Researcher: How does an antibody grip a surface where acidic side chains lie beside a small hydrophobic patch? Covering the patch sheds water favourably, but a buried carboxylate needs new partners to replace the water it loses. That is the problem at this site on the FeoC-like transcriptional regulator from Azovibrio restrictus.

The target sequence is: MTPSELRTYLRQRGQASLVDLVARFDTDPEVVRDVLGYWQRKGRIQEAAAGCGKTCSNCNNGPVVFYQWQE

The starting antibody Fv is: VH: EVQLVQSGAEVKKPGESLKISCKGSGYTFTESAIHWVRQAPGQRLEWMGSIITINGKPAYNQKFKDRFVFSLDTSVSTAYLQISSLKAEDTAVYYCARLGGSKLAYWGQGTTVTVSS VL: DIQMTQSPSSVSASVGDRVTITCSASQGISFYLNWYQQKPGKAPKLLIYHASRLQSGVPSRFSGSGSGTDFTLTISSLQPEDFATYYCQYAFDYPRTFGGGTKLEIK

Folding the sequences together gives this model.
């Protein structure tokens, strides 16, 4: 997964969790975290309010952080 | 095809050092992470940690924070595991693996390390 | 850290038998569990990912089920080539802990 692929997906999706990104790109969570960090350091990705979506299977693993693109 | 090819078997004495190589091919090496897994004779698989292949950022299982160092040479698409101050308990098979995304699990053939006096 | 407990540690079965192996996580891991087959002297081979998804090229007699903390690998009709050790693994966050393994022996 590349930085530009992550940007394109987040702009299209609006928001995505780490789990969504790992599933979408079929990649290691640490690689996703590294690319998220790259854009966060540039001020282009903001963490949305952390929470558990009741319809999301990720609720079984604790709180979920969502990421969104900043235009 | 995706392949991970490891360096050959090693026989060492306690106190020595060694460096195992793991060369990746058939994919973009810098877009993933390389994981290291140990298996002592007759024992379970143990996850040792990983290294992000674009920047060399390692993550170690707490059990392997000492004497074990992950490194890279991205110019030849190769990851390394260095073990210093070898002990008899380091006798094991060491695997490298690409464990990013569940369905993309690819394993090296393993490197047998024997540490004996 | 998440602990993975496999049961049984070993099992003997005959060709054609149905074999069930279990894996329990110490915390909820959703569906992020892989199953591997390892034959002596070989690297592990991925069989099942995301608890229930069959890896390409793996025979359909292998199946996985479960979510949360309790997971099962089933071989519906045991074949001679299924003699191996089977491992579960937490497949998302670090540490990516393996279960203790289940050695399957064919009578």
């Amino acid at each position: 997964m590349t930085p530009s692929e992550l940007r394109t997906y987040l702009r299209q999706r609006g928001q995505a969790s780490l789990v969504d990104l790992v599933a979408r790109f079929d990649t290691d969570p640490e690689v996703v975290r590294d690319v998220l960090g790259y854009w966060q350091r540039k001020g282009r990705i903001q963490e949305a309010a952390a929470g558990c979506g009741k319809t999301c299977s990720n609720c079984n693993n604790g709180p979920v952080v969502f990421y969104q693109w900043q235009e | 095809e995706v392949q991970l090819v490891q360096s050959g078997a090693e026989v060492k004495k306690p106190g020595e050092s060694l460096k195992i190589s793991c060369k990746g091919s058939g994919y973009t090496f810098t877009e993933s992470a390389i994981h290291w897994v140990r298996q002592a004779p007759g024992q379970r698989l143990e996850w040792m940690g990983s290294i992000i292949t674009i920047n060399g950022k390692p993550a170690y299982n707490q059990k392997f924070k000492d004497r074990f160092v992950f490194s890279l040479d991205t110019s030849v698409s190769t990851a390394y595991l260095q073990i210093s101050s070898l002990k008899a308990e380091d006798t094991a098979v060491y695997y490298c693996a690409r464990l990013g995304g569940s369905k993309l699990a690819y394993w090296g053939q393993g490197t047998t390390v024997t540490v004996s006096s | 850290d998440i602990q993975m407990t496999q049961s049984p540690s070993s099992v003997s079965a005959s060709v054609g038998d149905r074999v069930t192996i279990t894996c329990s996580a110490s915390q909820g891991i959703s569906f992020y569990l892989n199953w591997y087959q390892q034959k002596p002297g070989k690297a592990p081979k991925l069989l099942i990912y995301h608890a229930s998804r069959l890896q390409s090229g793996v025979p359909s007699r292998f199946s996985g089920s479960g979510s949360g903390t309790d997971f099962t690998l089933t071989i519906s009709s045991l074949q001679p080539e299924d003699f191996a050790t089977y491992y579960c693994q937490y497949a998302f966050d670090y540490p990516r802990t393996f279960g203790g393994g289940t050695k399957l022996e064919i009578k």

Modeller: Every structure and binding outcome here is a computational prediction, and none is measured. HC and LC mark the binder's heavy and light chains, and numbering runs sequentially along each chain, without an antibody numbering scheme.

At the start, target D28 hydrogen bonds with HC H35 and LC Y94, forms a salt bridge with LC R96 and rests against HC A33. LC F92 covers target L18, V19, V22 and P29. HC I52 and N55 meet target D34, and LC D93 pairs with target R33.

Researcher: How's binding affected by HC L99S/LC S30R?

Modeller: Positively, the predictions say. In CDR-H3, HC L99 has no stable contact, whereas serine sits against target D28 and hydrogen bonds to it. In CDR-L1, LC S30 only grazes target S57 and N61, while arginine lies against N61. The hydrogen bonds from HC G101 to target T27 and from LC Y94 to target D28 disappear. A hydroxyl plausibly suits the carboxylate better than leucine does, though either change could contribute. Both enter the running best.

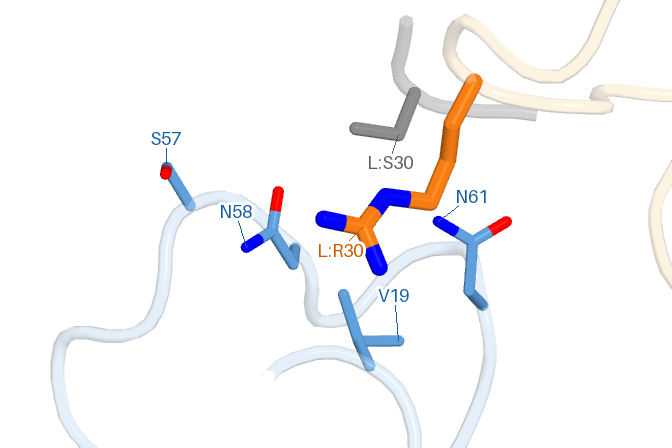
LC S30R near target V19, S57, N58 and N61, with the old side chain gray, the new one orange and target residues blue. Only one of the repeated predictions is pictured each time, with dashes for its possible hydrogen bonds; some don't hold up in repeat predictions, and the text doesn't count them.

Researcher: Summarise the binding consequence of HC G101H/LC R96H.

Modeller: Reduced predicted binding. HC G101 bonds backbone to backbone with target D26 and D28; histidine instead contacts and hydrogen bonds with target A23 and D26. In CDR-L3, LC R96H gives up the salt bridge to target D28, and HC S99 stops packing there, although HC E31 gains a backbone bond to target M1. Histidine is shorter than arginine and mostly neutral, so it may leave that carboxylate poorly compensated. Neither change is kept.

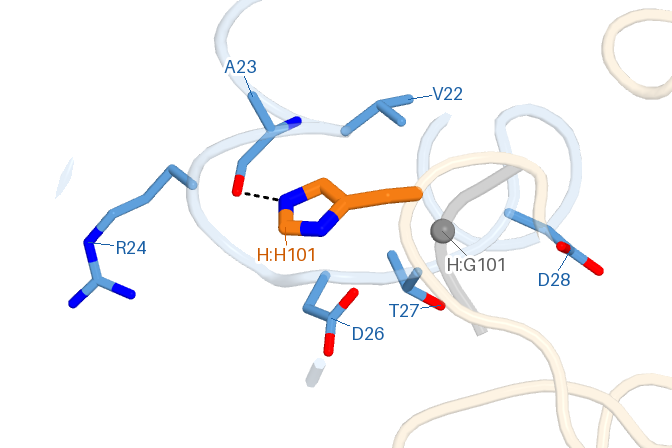
HC G101H with target A23, D26, T27 and D28.

Researcher: Hypothetically, would HC S99A make binding worse or better?

Modeller: Far worse, as modelled. Serine hydrogen bonds to target D28, and alanine lacks the hydroxyl to do so. The variant yields no reliable bound arrangement, so its contacts can't be read, but this lone change suggests that being small isn't enough here. Serine stays.

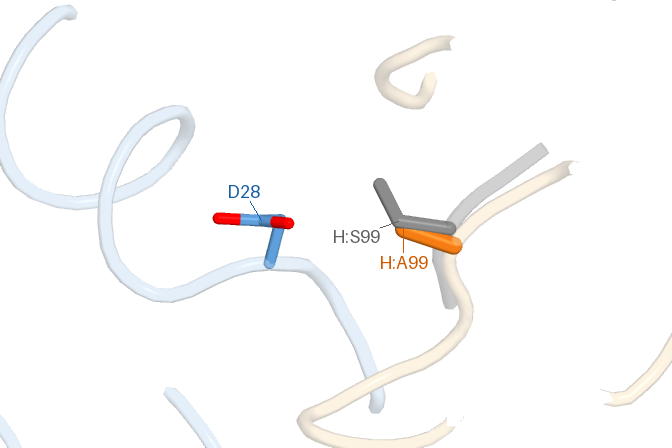
HC S99A beside target D28.

Researcher: How's binding affected by HC K103R?

Modeller: Positively, in the prediction. The lysine in CDR-H3 holds no consistent contact, while arginine forms a salt bridge with target D26. Both are positive, so the gain probably comes from arginine's reach and its broad, hydrogen-bonding guanidinium group. The running best takes this change.

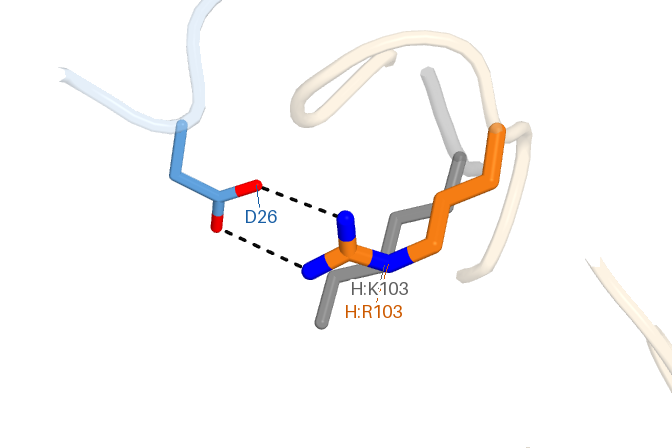
HC K103R beside target D26.

Researcher: Sum up what HC A33S/LC Y94W does to binding.

Modeller: Predicted binding is greatly reduced. HC A33, in CDR-H1, skims target D28 and V31, and serine skims D28 and E30. At LC 94, tryptophan leans on target E30 as tyrosine does. But the binder shifts: HC H35 trades target D28 for E30, LC R96 gains a salt bridge to E30, and HC S99's packing and HC G101's backbone bond with D28 go. A new backbone bond from HC S102 to target D28 apparently can't compensate. Added bulk at either position may dislodge the network, and both changes are dropped.

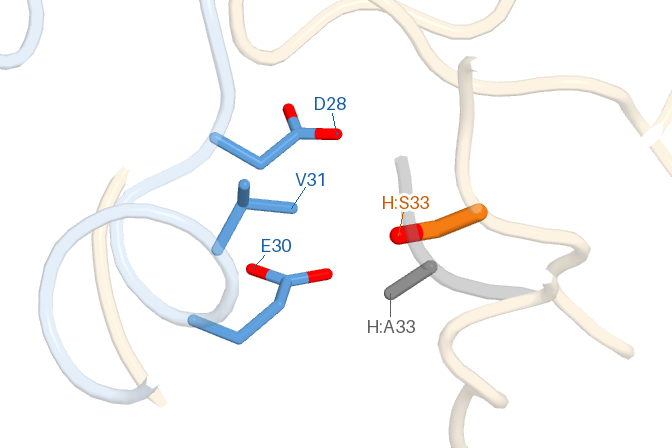
HC A33S with target D28, E30 and V31.

Researcher: Would HC S32G/LC G28A make this a worse binder or a better one?

Modeller: Worse, by prediction. HC S32 brushes target V31, and glycine brushes T27 as well. LC 28 has no lasting contact as glycine or alanine. The contacts don't explain the loss, and the running best stands.

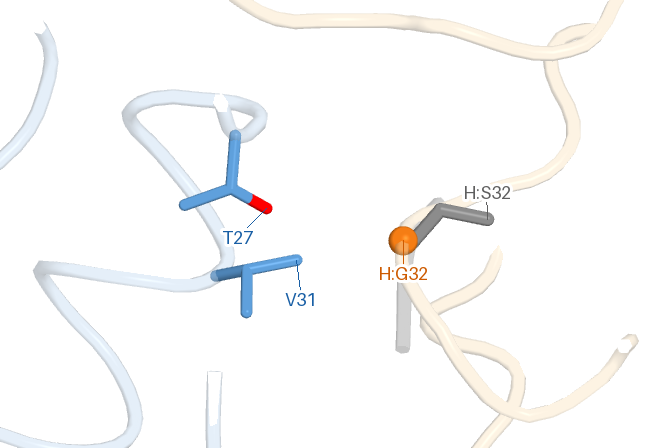
HC S32G near target T27 and V31.

Researcher: How does binding respond to HC S32V/G101N?

Modeller: Very negatively, as computed. Valine at HC 32 presses on target T27, where serine only brushes V31. Asparagine at HC 101 retains a bond to target D26 but exchanges the backbone bond with D28 for one with T27. HC K57 gains a salt bridge to target D34. Glycine may allow a loop shape that these additions can't make up for, though valine could share the blame. Neither is carried forward.

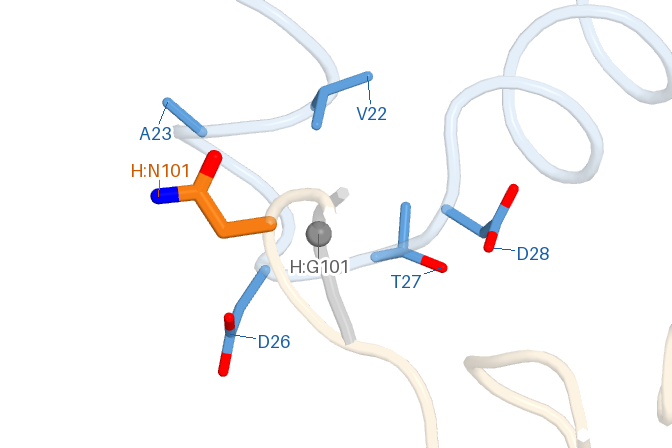
HC G101N with target D26, T27 and D28.

Researcher: Summarise the binding consequence of LC R30N/D93S.

Modeller: Essentially unaltered predicted binding. LC R30 lies against target N60 and N61, and LC D93 forms a salt bridge with target R33; neither replacement keeps a stable contact. These interactions may be worth little, as is common where water competes, or the changes may offset each other. The running best stays as it is.

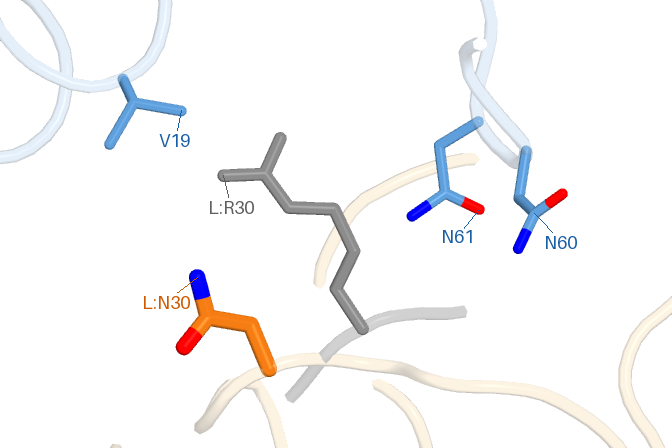
LC R30N near target V19, N60 and N61.

Researcher: Hypothetically, is binding worse or better with LC Y94S?

Modeller: Much worse, in the model. The CDR-L3 tyrosine rests on target E30, and serine loses that contact. LC R96 gains a salt bridge to target E30, while HC G101 loses its backbone bond to target D28. I infer that the ring both supplies packing and helps hold its neighbours in register. Tyrosine is retained.

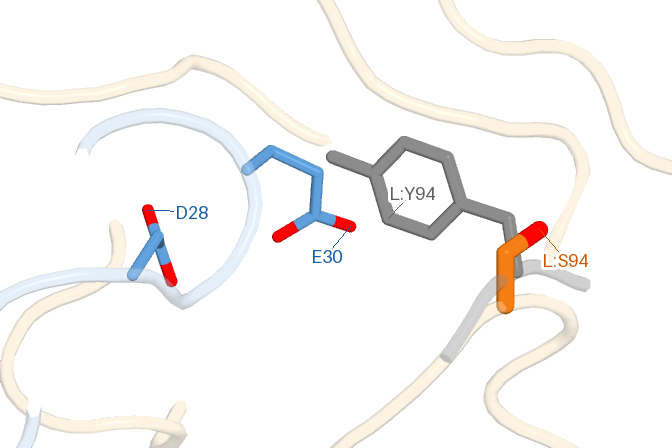
LC Y94S with target D28 and E30.

Researcher: How's binding affected by LC G28S?

Modeller: It isn't, really, according to the prediction. Glycine makes no regular contact, and serine just grazes target N61. This part of CDR-L1 seems too peripheral for a small side chain to matter, and the change isn't adopted.

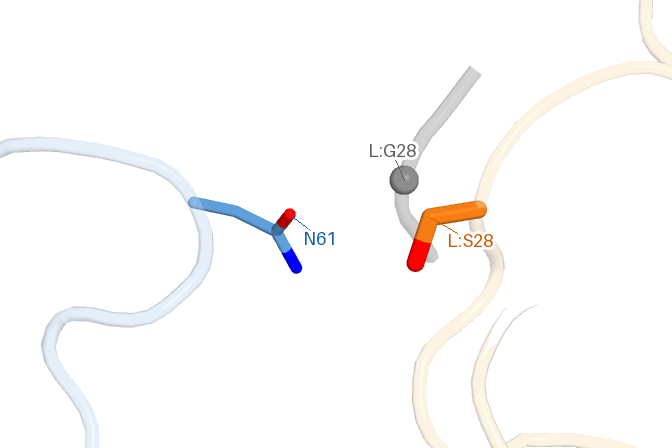
LC G28S near target N61.

Researcher: What is the binding consequence of HC I52R/R103K?

Modeller: Sharply reduced predicted binding. In CDR-H2, HC I52 fits against target V31 and D34. With arginine, the binder repositions, and that residue only skims target A23, R24 and D26. Lysine at HC 103 forfeits the salt bridge to target D26. HC S99 and G101 also lose contacts with target D28, and LC F92 leaves target L18. The lysine undoes an earlier gain, and a long, charged arginine probably fits isoleucine's place poorly. Both are discarded.

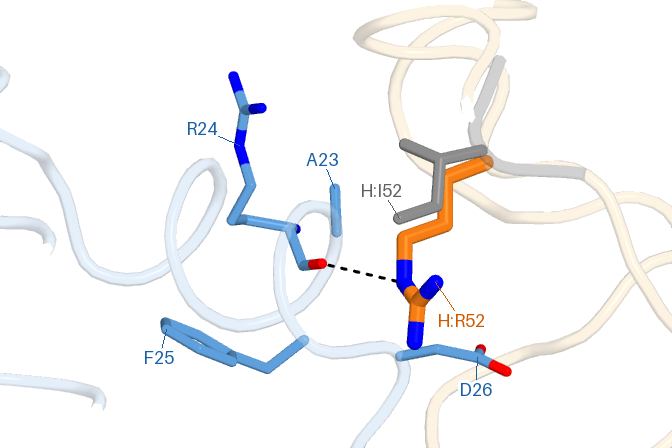
HC I52R with target A23, R24, F25 and D26, the old binder laid onto the new pose.

Researcher: Would HC N55I/LC I29Y worsen binding or improve it?

Modeller: It is predicted to worsen greatly. HC N55, in CDR-H2, hydrogen bonds to target D34, which isoleucine's side chain cannot do. LC I29 has no firm target contact, but a tyrosine could disturb CDR-L1 itself. No dependable complex emerges, so both explanations are conjecture. The running best is unchanged.

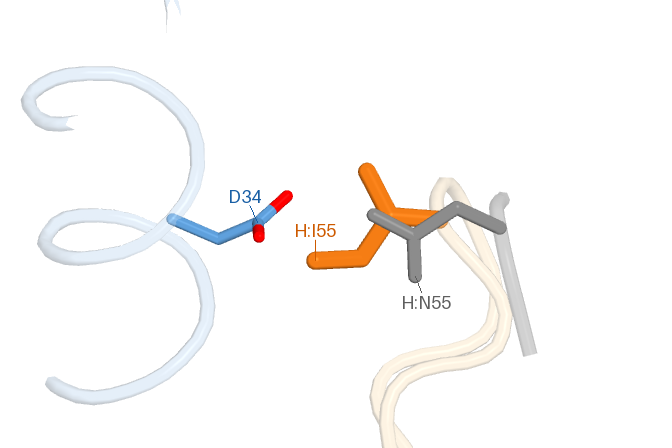
HC N55I beside target D34, the variant laid onto the earlier design's pose.

Researcher: How's binding affected by HC G101W/S102Y?

Modeller: Very negatively, the model says. Tryptophan covers target V22 and A23 and bonds to the T27 backbone, replacing glycine's backbone bonds with D26 and D28. Tyrosine adds target V22 to serine's contact with P29, while LC F92 loses P29. HC E31, A33 and K57 gain contacts too. The rings may distort CDR-H3 and compete with the light chain for the hydrophobic patch, so extra contact need not help. Neither stays.

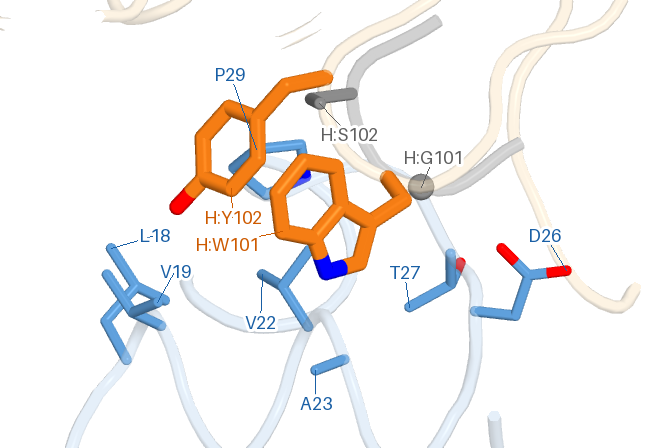
HC G101W/S102Y with target V22, A23, D26, T27 and P29.

Researcher: Summarise the effect of LC G28L/R30K on binding.

Modeller: Predicted binding is about the same. Leucine brushes target N60, where glycine has no stable contact, and lysine merely grazes target N61, where arginine lies against N60 and N61. This edge again looks tolerant. The running best keeps its glycine and arginine.

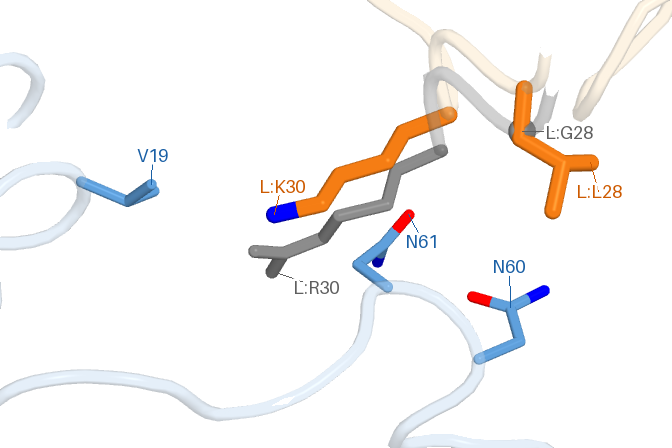
LC G28L/R30K near target V19, N60 and N61.

Researcher: Hypothetically, would HC G100R/LC R53T make binding worse or better?

Modeller: Better, as predicted. HC G100 hardly reaches target D26, whereas arginine lies along it and forms a salt bridge, joining HC R103 at that carboxylate. LC 53, in CDR-L2, has no sustained contact before or after. The salt bridge is the likelier explanation, although this trial doesn't isolate it. Both changes join the running best.

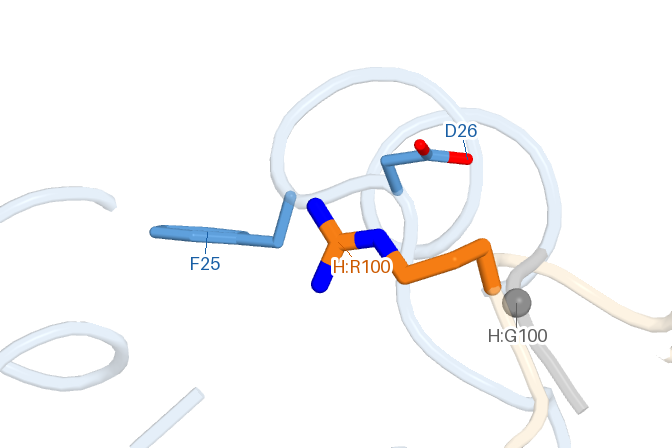
HC G100R with target F25 and D26.

Researcher: How does HC E31S/LC F92L affect binding?

Modeller: Negatively, in the prediction. HC E31 bonds to the backbone of target M1 but sits near the like-charged E5; serine instead makes a backbone hydrogen bond to target T27. LC F92 covers target L18 and P29, while leucine reaches only P29. HC G101 loses its bond to target D28, though HC A33 gains packing there and LC D93 no longer sits close to target E30. The lost contacts may outweigh the eased repulsion. Neither change is kept.

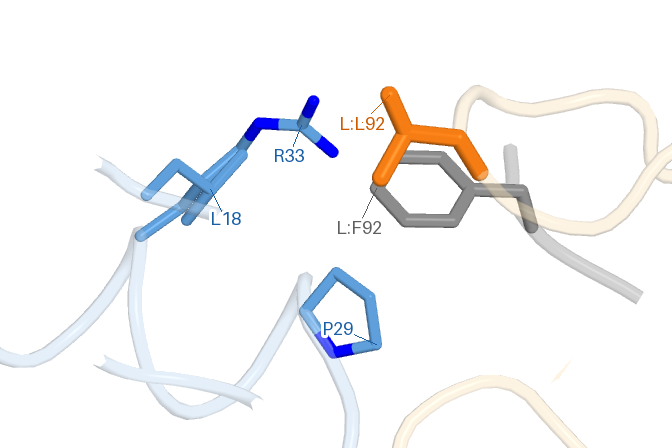
LC F92L with target L18, P29 and R33.

Researcher: Summarise the binding consequence of LC A91G/F92W.

Modeller: Enhanced predicted binding. Tryptophan spans target L18, V19, V22 and P29, where phenylalanine in the running best covers L18 and P29. LC 91 has no steady contact either way, though glycine might help the loop accommodate the ring. HC R100 gains a bond to the target D26 backbone, while HC G101 loses some hydrogen bonding, including to target D28, and HC I52 leaves target V31. Broader hydrophobic burial plausibly outweighs those losses. Both changes are carried forward.

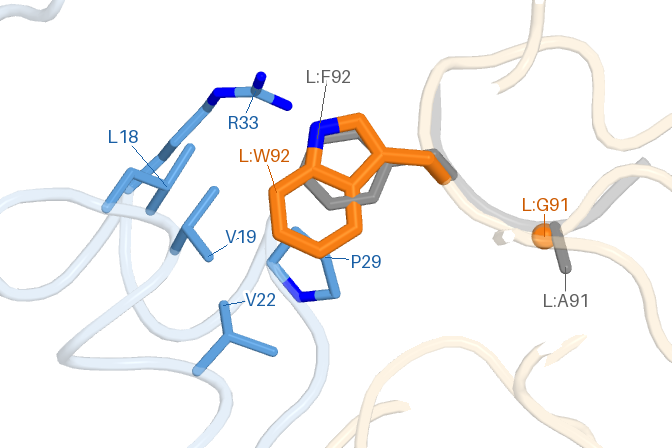
LC A91G/F92W with target L18, V19, V22, P29 and R33.

Researcher: Which design comes out best overall?

Modeller: The one carrying HC L99S/G100R/K103R and LC S30R/R53T/A91G/F92W. It is predicted to bind far better than the start, with a confidently modelled interface.

Its sequence is: VH: EVQLVQSGAEVKKPGESLKISCKGSGYTFTESAIHWVRQAPGQRLEWMGSIITINGKPAYNQKFKDRFVFSLDTSVSTAYLQISSLKAEDTAVYYCARSRGSRLAYWGQGTTVTVSS VL: DIQMTQSPSSVSASVGDRVTITCSASQGIRFYLNWYQQKPGKAPKLLIYHASTLQSGVPSRFSGSGSGTDFTLTISSLQPEDFATYYCQYGWDYPRTFGGGTKLEIK

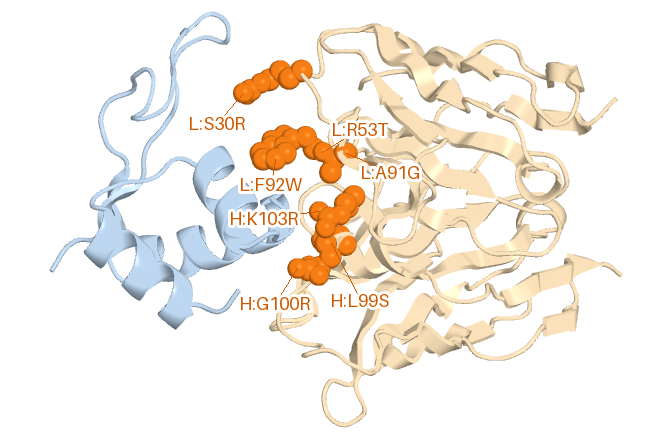
The whole final complex, with the target pale blue, the binder pale orange and side chains that differ from the start as orange spheres.

Researcher: What does this target want from a binder?

Modeller: The predictions favor well-placed partners for its acidic loop. Target D28 takes a hydroxyl from HC S99, a hydrogen bond from HC H35 and a positive charge from LC R96, while target D26 takes arginines at HC 100 and 103. They also favor a large aromatic at LC 92 over the hydrophobic patch, tyrosine at LC 94 against target E30, and keeping HC I52 and N55 to pack and hydrogen bond at target D34. LC 28 and 30 appear to matter less.

They disfavor removing the HC 99 hydroxyl or the LC 94 ring. Every trial replacing HC G101 or S32 also fares worse, though always with a second change. Above all, they argue against added bulk that pulls the binder out of register with the acidic loop, even when it brings new contacts.